# Side-chain swaps at the interface of a nanobody with ThiS

The target was the sulfur carrier protein ThiS from an Acidobacteriota bacterium.

Target sequence: MKTITLEINGKMRTIPPVASVRELLGVLGIEGNQVAVELNRAIVRRAEWDATPIADRDRVEIVQFVGGG

Starting nanobody, numbered sequentially along the chain: QLQLVESGGGLVQAGGSLRLSCTASGFAKTMGWFRQGPGKEREFVASIIWSEGTAYYADSVKGRFTISRDNAKNTLYLQMNSLKSEDTAVYYCAAMQTDPDNPGDWTVYWGKGTRVTVSS

The predicted pose of the binder on its target:
């Protein structure tokens, strides 16, 4: 079965294939309201998530804000 | 472990509709649908965060497909409308369980798949 491997928050992870940052968040089950995303050391703003492609071996940093604040 | 059973696939004319179902034997943080067309790689279709009901869609299906769940029946649905020949694929149910002891780890469970054929 085909998968994609990404570096997520410093660890290499094998996940189901996704084509965009939005799809990645969907597979990871991350609610987008309080999330910051960095792809290959560049900030990806929420408005850009649907249009930002994910490639095998990409480096992703995801910070989920705590406390709902 | 987590068992996923899909149903609802079949043959349908372009422009038609089908509803896929997937019954899960246990809890998953996120469930979704992937598909694999002839000669293609498996691709994301839609997912839903189980507790919140938040849905995510691939661009190619937005506005035509709707993912939903029935928490009481532990069942995931995919309503597929305005079907196109490009939607012909085996559709797989997928579930993501997180490891409570290692929150950065997860396990992906797959169903056996259900075939959808869209004729022109």
């Amino acid at each position: 079965m085909k998968t994609i491997t990404l570096e997520i928050n410093g660890k290499m992870r094998t996940i189901p294939p996704v084509a965009s940052v939005r799809e990645l968040l969907g597979v990871l089950g991350i609610e987008g309201n309080q999330v910051a995303v960095e792809l290959n050391r560049a900030i990806v703003r929420r408005a850009e998530w649907d249009a930002t492609p994910i490639a095998d071996r990409d480096r992703v940093e995801i910070v989920q804000f705590v406390g709902g604040g | 472990q987590l068992q996923l059973v899909e149903s609802g696939g079949g043959l349908v004319q372009a422009g038609g509709s089908l509803r896929l179902s997937c019954t899960a034997s246990g809890f998953a943080k996120t469930m979704g649908w992937f598909r694999q067309g002839p000669g293609k790689e498996r691709e994301f279709v839609a997912s839903i965060i189980w507790s919140e009901g938040t849905a995510y869609y691939a661009d190619s299906v937005k506005g035509r497909f709707t993912i939903s769940r029935d928490n009481a029946k532990n069942t995931l649905y995919l309503q597929m409308n305005s079907l196109k020949s490009e939607d012909t694929a085996v559709y797989y149910c997928a579930a993501m369980q997180t490891d409570p002891d290692n929150p950065g780890d997860w396990t992906v469970y797959w169903g056996k798949g259900t075939r959808v054929t869209v004729s022109s």

All structures and binding effects were computed rather than measured.

## The binding loops and neighbouring framework

The first step made the swap N102D in the binder's third binding loop, CDR3, where Asn102 had no lasting contact with ThiS. The variant was predicted to bind far worse than its parent, the starting design. No reliable pose emerged, and the contacts did not explain the loss. One possibility is that another negative charge unsettled a loop already rich in aspartate.

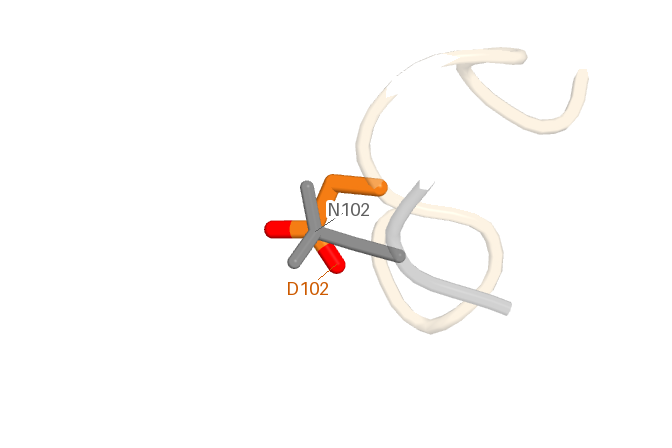
The N102D swap, with the old side chain in gray and the new in orange; target residues, blue elsewhere, are too distant to appear. Only one of the repeated predictions is pictured each time, with dashes for its possible hydrogen bonds; a bond that most other predictions lack is treated as absent in the text.

The next step paired Y56M with M96W. The binder's Tyr56, just past CDR2, lay against Arg22, Leu25 and Gly26 of a target helix and hydrogen-bonded to the backbone of target Ile30, while Met96 in CDR3 touched the target's Pro16 and Val27. Predicted binding was far worse, and the complex could not be modelled with confidence. Losing the tyrosine's ring and hydroxyl, crowding Val27 with an indole, or both could have been responsible.

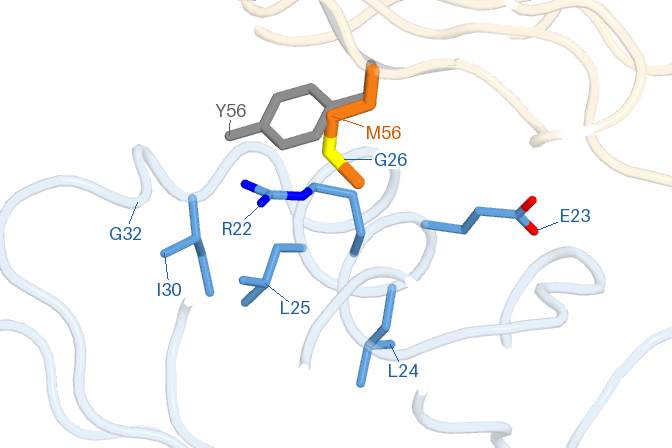
Y56M overlaid on the parent's pose, near target residues including Arg22, Leu25, Gly26 and Ile30.

T30M altered CDR1, where the binder's Thr30 only grazed target residues Gly26 to Gly29 at the end of the helix. This design was predicted to bind far worse. It yielded no dependable pose, but a long methionine may have lacked room where the compact threonine had fitted.

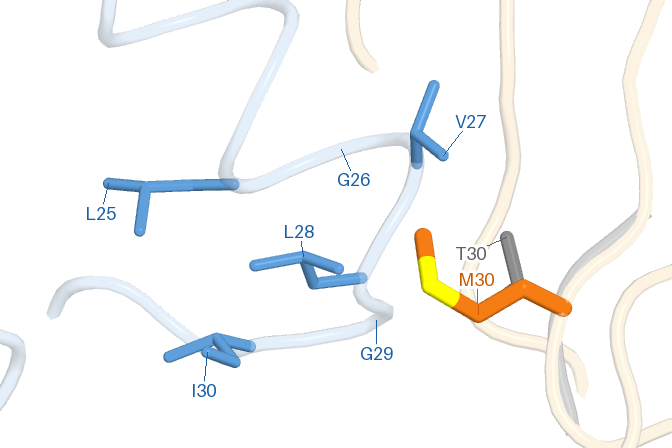
T30M overlaid on the parent's pose, beside target residues Leu25 to Ile30.

S47W and M96R came together. The binder's Ser47, at the base of CDR2, hydrogen-bonded to the backbone of target Gly26, and Met96 rested on target Pro16 and Val27. The pair made predicted binding far worse, leaving the binder's placement uncertain. Tryptophan was plausibly too large so near the target backbone, and arginine brought a charge to a nonpolar patch, although this step could not separate the two effects.

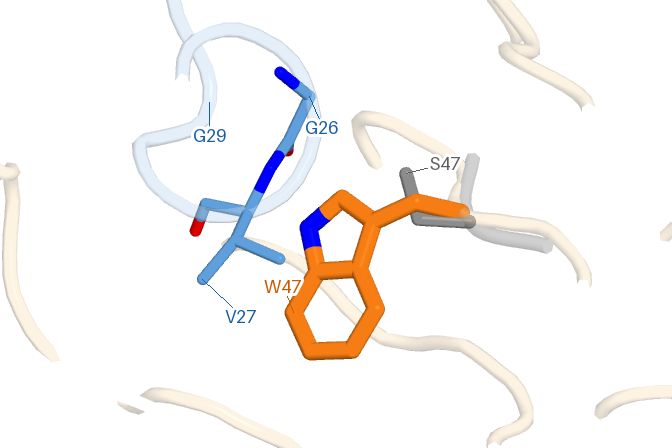
S47W with target residues Gly26, Val27 and Gly29.

Y56H put a smaller, more polar ring in place of the binder's tyrosine, which had bridged the target helix and the Ile30 backbone. The histidine variant was predicted to bind worse. It adopted a different pose, with His56 against Gly67 near the target's C-terminus. Histidine probably lacked the reach to cover the helix and make the hydrogen bond at once.

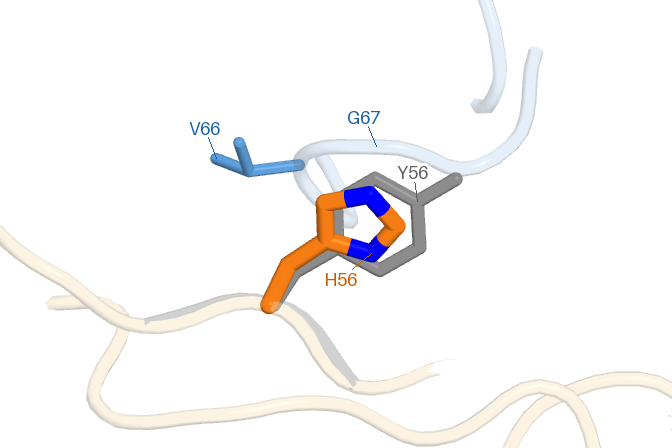
Y56H with the parent binder overlaid on the new pose, beside target Val66 and Gly67.

## Around the target's Glu31 loop

The sixth step combined T30N with E52D. In the parent, Thr30 skimmed the end of the target helix, and Glu52 in CDR2 made only glancing contact with target Glu31. Binding was predicted to be worse. The pose changed, so that Asn30 hydrogen-bonded to target Gln34 and leaned on Phe65, while Asp52 found no consistent partner. The new contacts apparently did not make up for the original arrangement, and neither swap could be blamed individually.

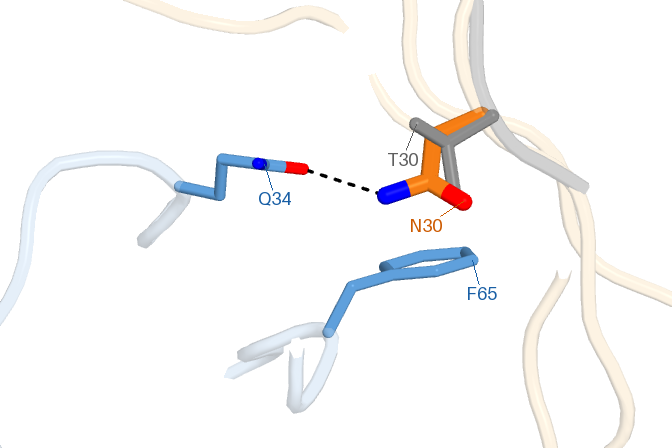
T30N with the parent binder overlaid on the new pose, beside target Gln34 and Phe65.

E52S exchanged the same glutamate, at the fringe of target Glu31, for a small hydroxyl side chain. The variant was predicted to bind better and became the parent. Ser52 formed a hydrogen bond to Glu31, and the binder's Ile49 gained contact with target Ile30. Elsewhere, Met96 left target Pro16, and Asp105 lost its salt bridge to target Arg13. A shorter residue at position 52 may have let CDR2 settle more comfortably against the target loop.

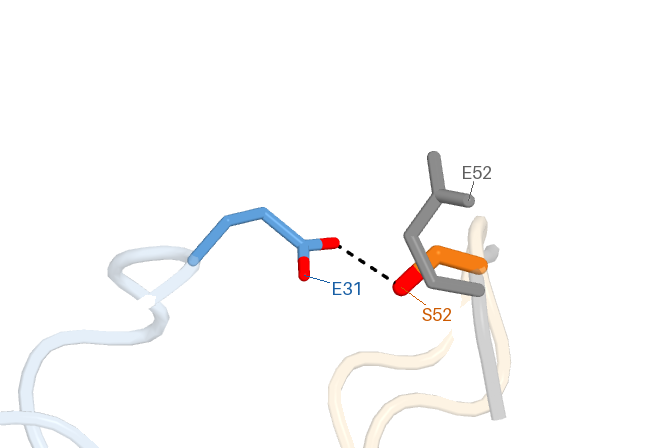
E52S beside target Glu31.

With Ser52 retained, I49V and Y56L were introduced. The binder's Ile49 had covered target Gly29, Ile30 and Glu31, and Tyr56 had lain along the helix, now bonding to the backbones of target Ile30 and Gly32. The result was far worse predicted binding. Val49 reached only Glu31, and Leu56 only Arg22 and Glu23. The binder also lost the Ser47 hydrogen bond and the salt bridge from its Lys62 to target Asp50, although Thr30 gained contacts with target Val27 and Arg42 with target Pro17. Together, the smaller side chains probably loosened the hold on the loop, where leucine could offer no hydrogen bond.

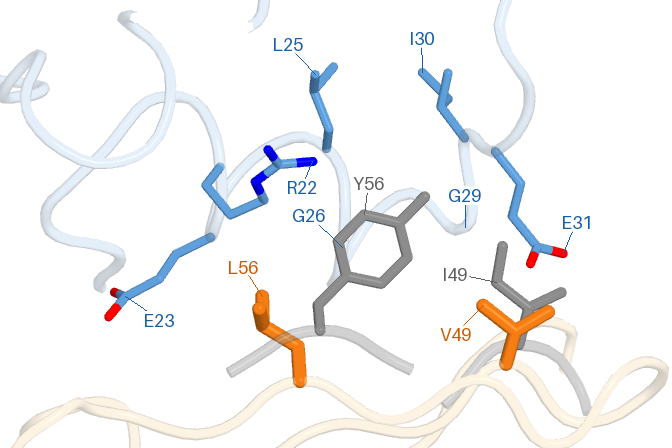
Y56L and I49V, with target residues including Arg22, Glu23, Gly29, Ile30 and Glu31.

T54N changed a CDR2 threonine that both pressed against target Glu31 and hydrogen-bonded to it. The design was predicted to bind worse. Asn54 kept both interactions, while the binder's Ile49 lost target Ile30 and its Glu41 gained a salt bridge to target Lys2. These contacts gave no clear explanation, though the branched threonine may have held the loop in a better shape.

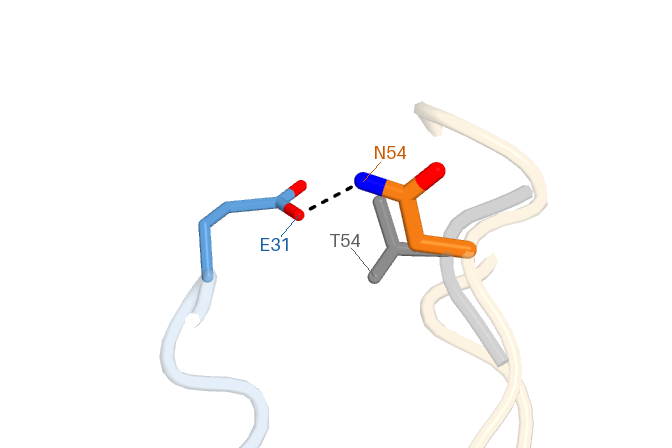
T54N beside target Glu31.

## CDR3 and the surface from Arg13 to Leu28

The tenth step joined T30F to G104Y. The binder's Thr30 sat lightly at the end of the target helix, and Gly104 in CDR3 used its backbone to hydrogen-bond to target Arg13. With both aromatic residues present, the nanobody was predicted to bind far worse, and no trustworthy complex was obtained. Phenylalanine may have crowded the helix, or tyrosine may have prevented a backbone turn that glycine allowed.

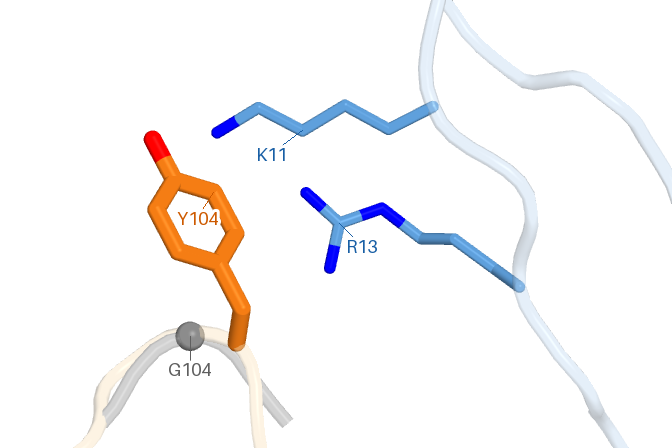
G104Y overlaid on the parent's pose, near target Lys11 and Arg13.

T30N was then combined with W106R. Whereas Thr30 hardly met the target, the binder's Trp106 in CDR3 spanned target Arg13 and Ile15 in and beside a strand, and Leu28 on the helix. Predicted binding became far worse, with no well-defined pose. An arginine would have faced both hydrophobic residues and the positive Arg13, a likely mismatch, but Asn30 may also have contributed.

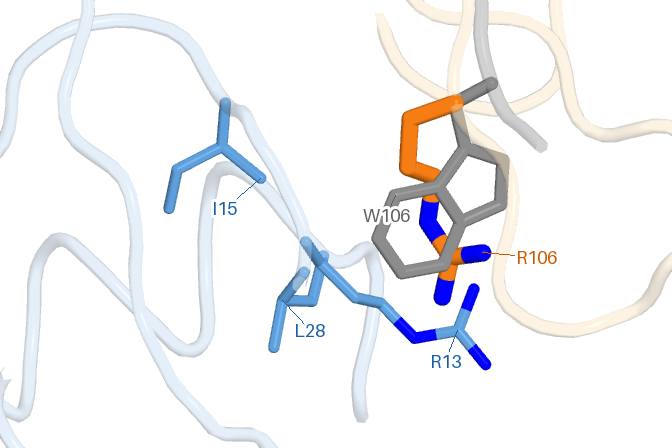
W106R overlaid on the parent's pose, with target Arg13, Ile15 and Leu28.

M96R was next made alone, replacing a binder methionine whose remaining contact was target Val27. This single swap was enough for the design to be predicted to bind far worse. Although the binder could not be placed reliably, the outcome suggested that a long, charged side chain was poorly tolerated against this nonpolar part of the helix.

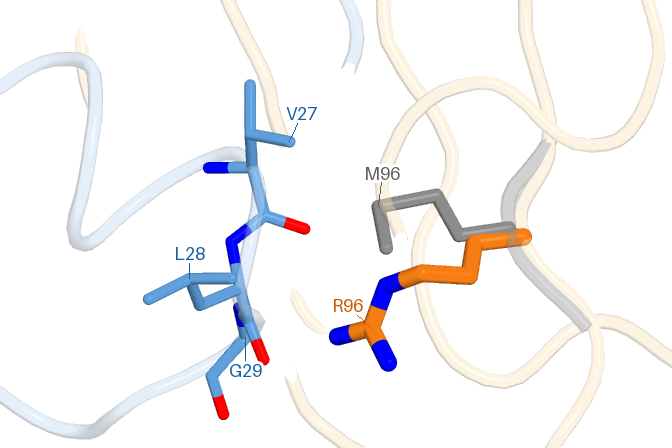
M96R overlaid on the parent's pose, with target Val27, Leu28 and Gly29.

M96S and W106V shortened two CDR3 side chains, the methionine on target Val27 and the tryptophan on target Arg13, Ile15 and Leu28. The double variant was predicted to bind far worse and gave no convincing pose. Serine may have given up a needed hydrophobic contact with Val27, but this step alone could not apportion the loss.

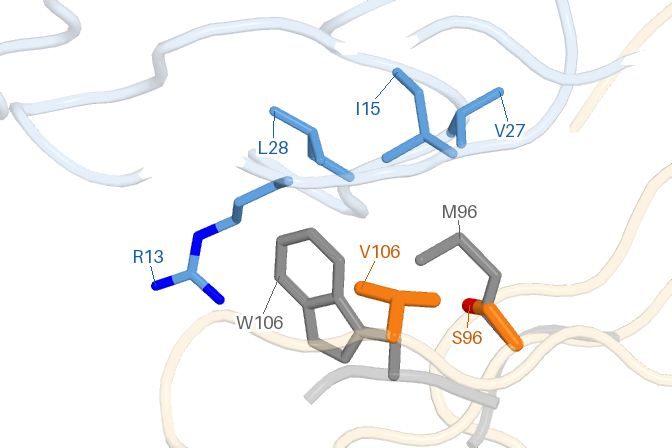
W106V and M96S overlaid on the parent's pose, with target Arg13, Ile15, Val27 and Leu28.

## The two flanks of the target helix

Y56F was accompanied by M96V. The binder's Tyr56 touched target Arg22, Leu25 and Gly26 and bonded to the Ile30 and Gly32 backbones, while Met96 lay on target Val27. Here the prediction was for far worse binding. Phe56 kept Arg22 and Gly26 but lost Leu25 and the hydrogen bonds, Val96 scarcely reached Val27, and the binder's Ile49 slipped from target Ile30. Both new residues were hydrophobic, so the missing hydroxyl, the shorter reach at position 96, or both probably mattered.

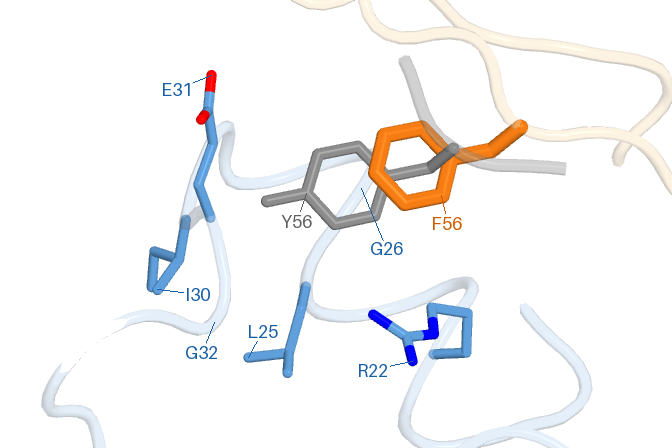
Y56F with target Arg22, Leu25, Gly26 and Ile30 to Gly32.

S52D and W106V followed. The binder's Ser52 had hydrogen-bonded to target Glu31, and Trp106 had covered target Arg13, Ile15 and Leu28. This combination was predicted to bind better, and both swaps passed into the new parent. Val106 touched only Ile15, and Asp52 put a negative charge close to Glu31, so the local contacts did not explain the gain.

The surrounding interface shifted, however. The binder's Thr98 now met target Leu28, Thr30 took over from Lys29 against target Gly29, and Pro103 replaced Gly104 in the backbone hydrogen bond to target Arg13, while Ile49 lost target Ile30. A smaller residue at position 106 may have allowed CDR3 to reseat, provided Met96 was present, but neither swap was tested alone.

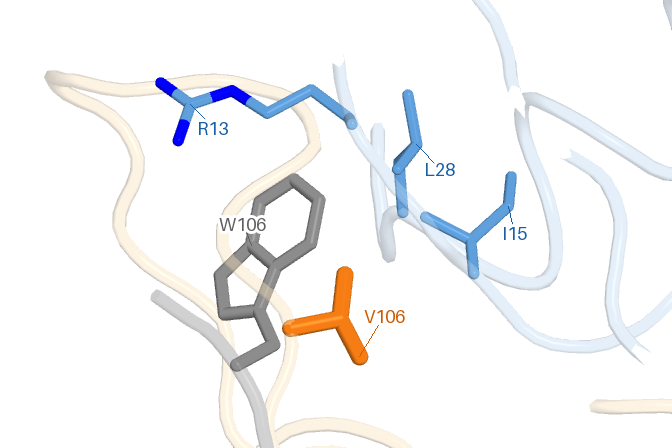
W106V with target Arg13, Ile15 and Leu28.

Y56L and V106W were made on this parent, in which Tyr56 still linked the target helix to the Ile30 backbone and Val106 touched target Ile15. The variant was predicted to bind far worse, and its pose remained unresolved. Removing the tyrosine was a likely cause, in keeping with the other swaps there, though the restored tryptophan may have added to the loss.

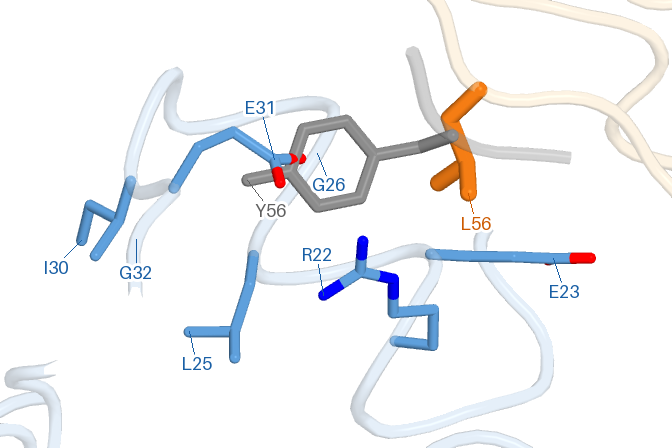
Y56L with target residues including Arg22, Leu25, Gly26 and Ile30.

## The interface as a whole

The best design came from the fifteenth step and differed from the start by E52D and W106V. It had a confidently modelled interface and was predicted to bind far better than the starting nanobody.

Final sequence: QLQLVESGGGLVQAGGSLRLSCTASGFAKTMGWFRQGPGKEREFVASIIWSDGTAYYADSVKGRFTISRDNAKNTLYLQMNSLKSEDTAVYYCAAMQTDPDNPGDVTVYWGKGTRVTVSS

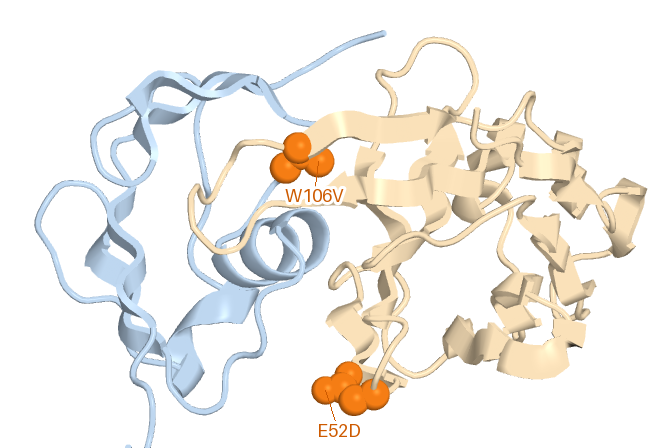
The final complex, with the target in pale blue, the binder in pale orange and the side chains changed by E52D and W106V as orange spheres.

The predictions favored a binder that held the target's Arg22 to Leu28 helix and the loop after it. Tyrosine suited binder position 56, supplying a ring for the helix and a hydroxyl for the loop backbone, and flexible, nonpolar methionine suited position 96 against target Val27. Every variant replacing either was predicted to bind worse, although most carried a second swap. Small side chains at 30 and 47 and isoleucine at 49 completed this region. The binder's Phe34, Phe44, Val108 and Trp110 provided packing around target Pro16 and Val27, and Lys62 paired with target Asp50, but none of these was varied.

At the edges, the models favored a short polar residue at 52, best as aspartate together with a compact hydrophobic valine at 106, and the retention of Thr54 and Asn102. They disfavored added bulk at 30 and arginine at 96 and, on the evidence of paired swaps only, large aromatics at 47 or 104 and a positive charge at 106.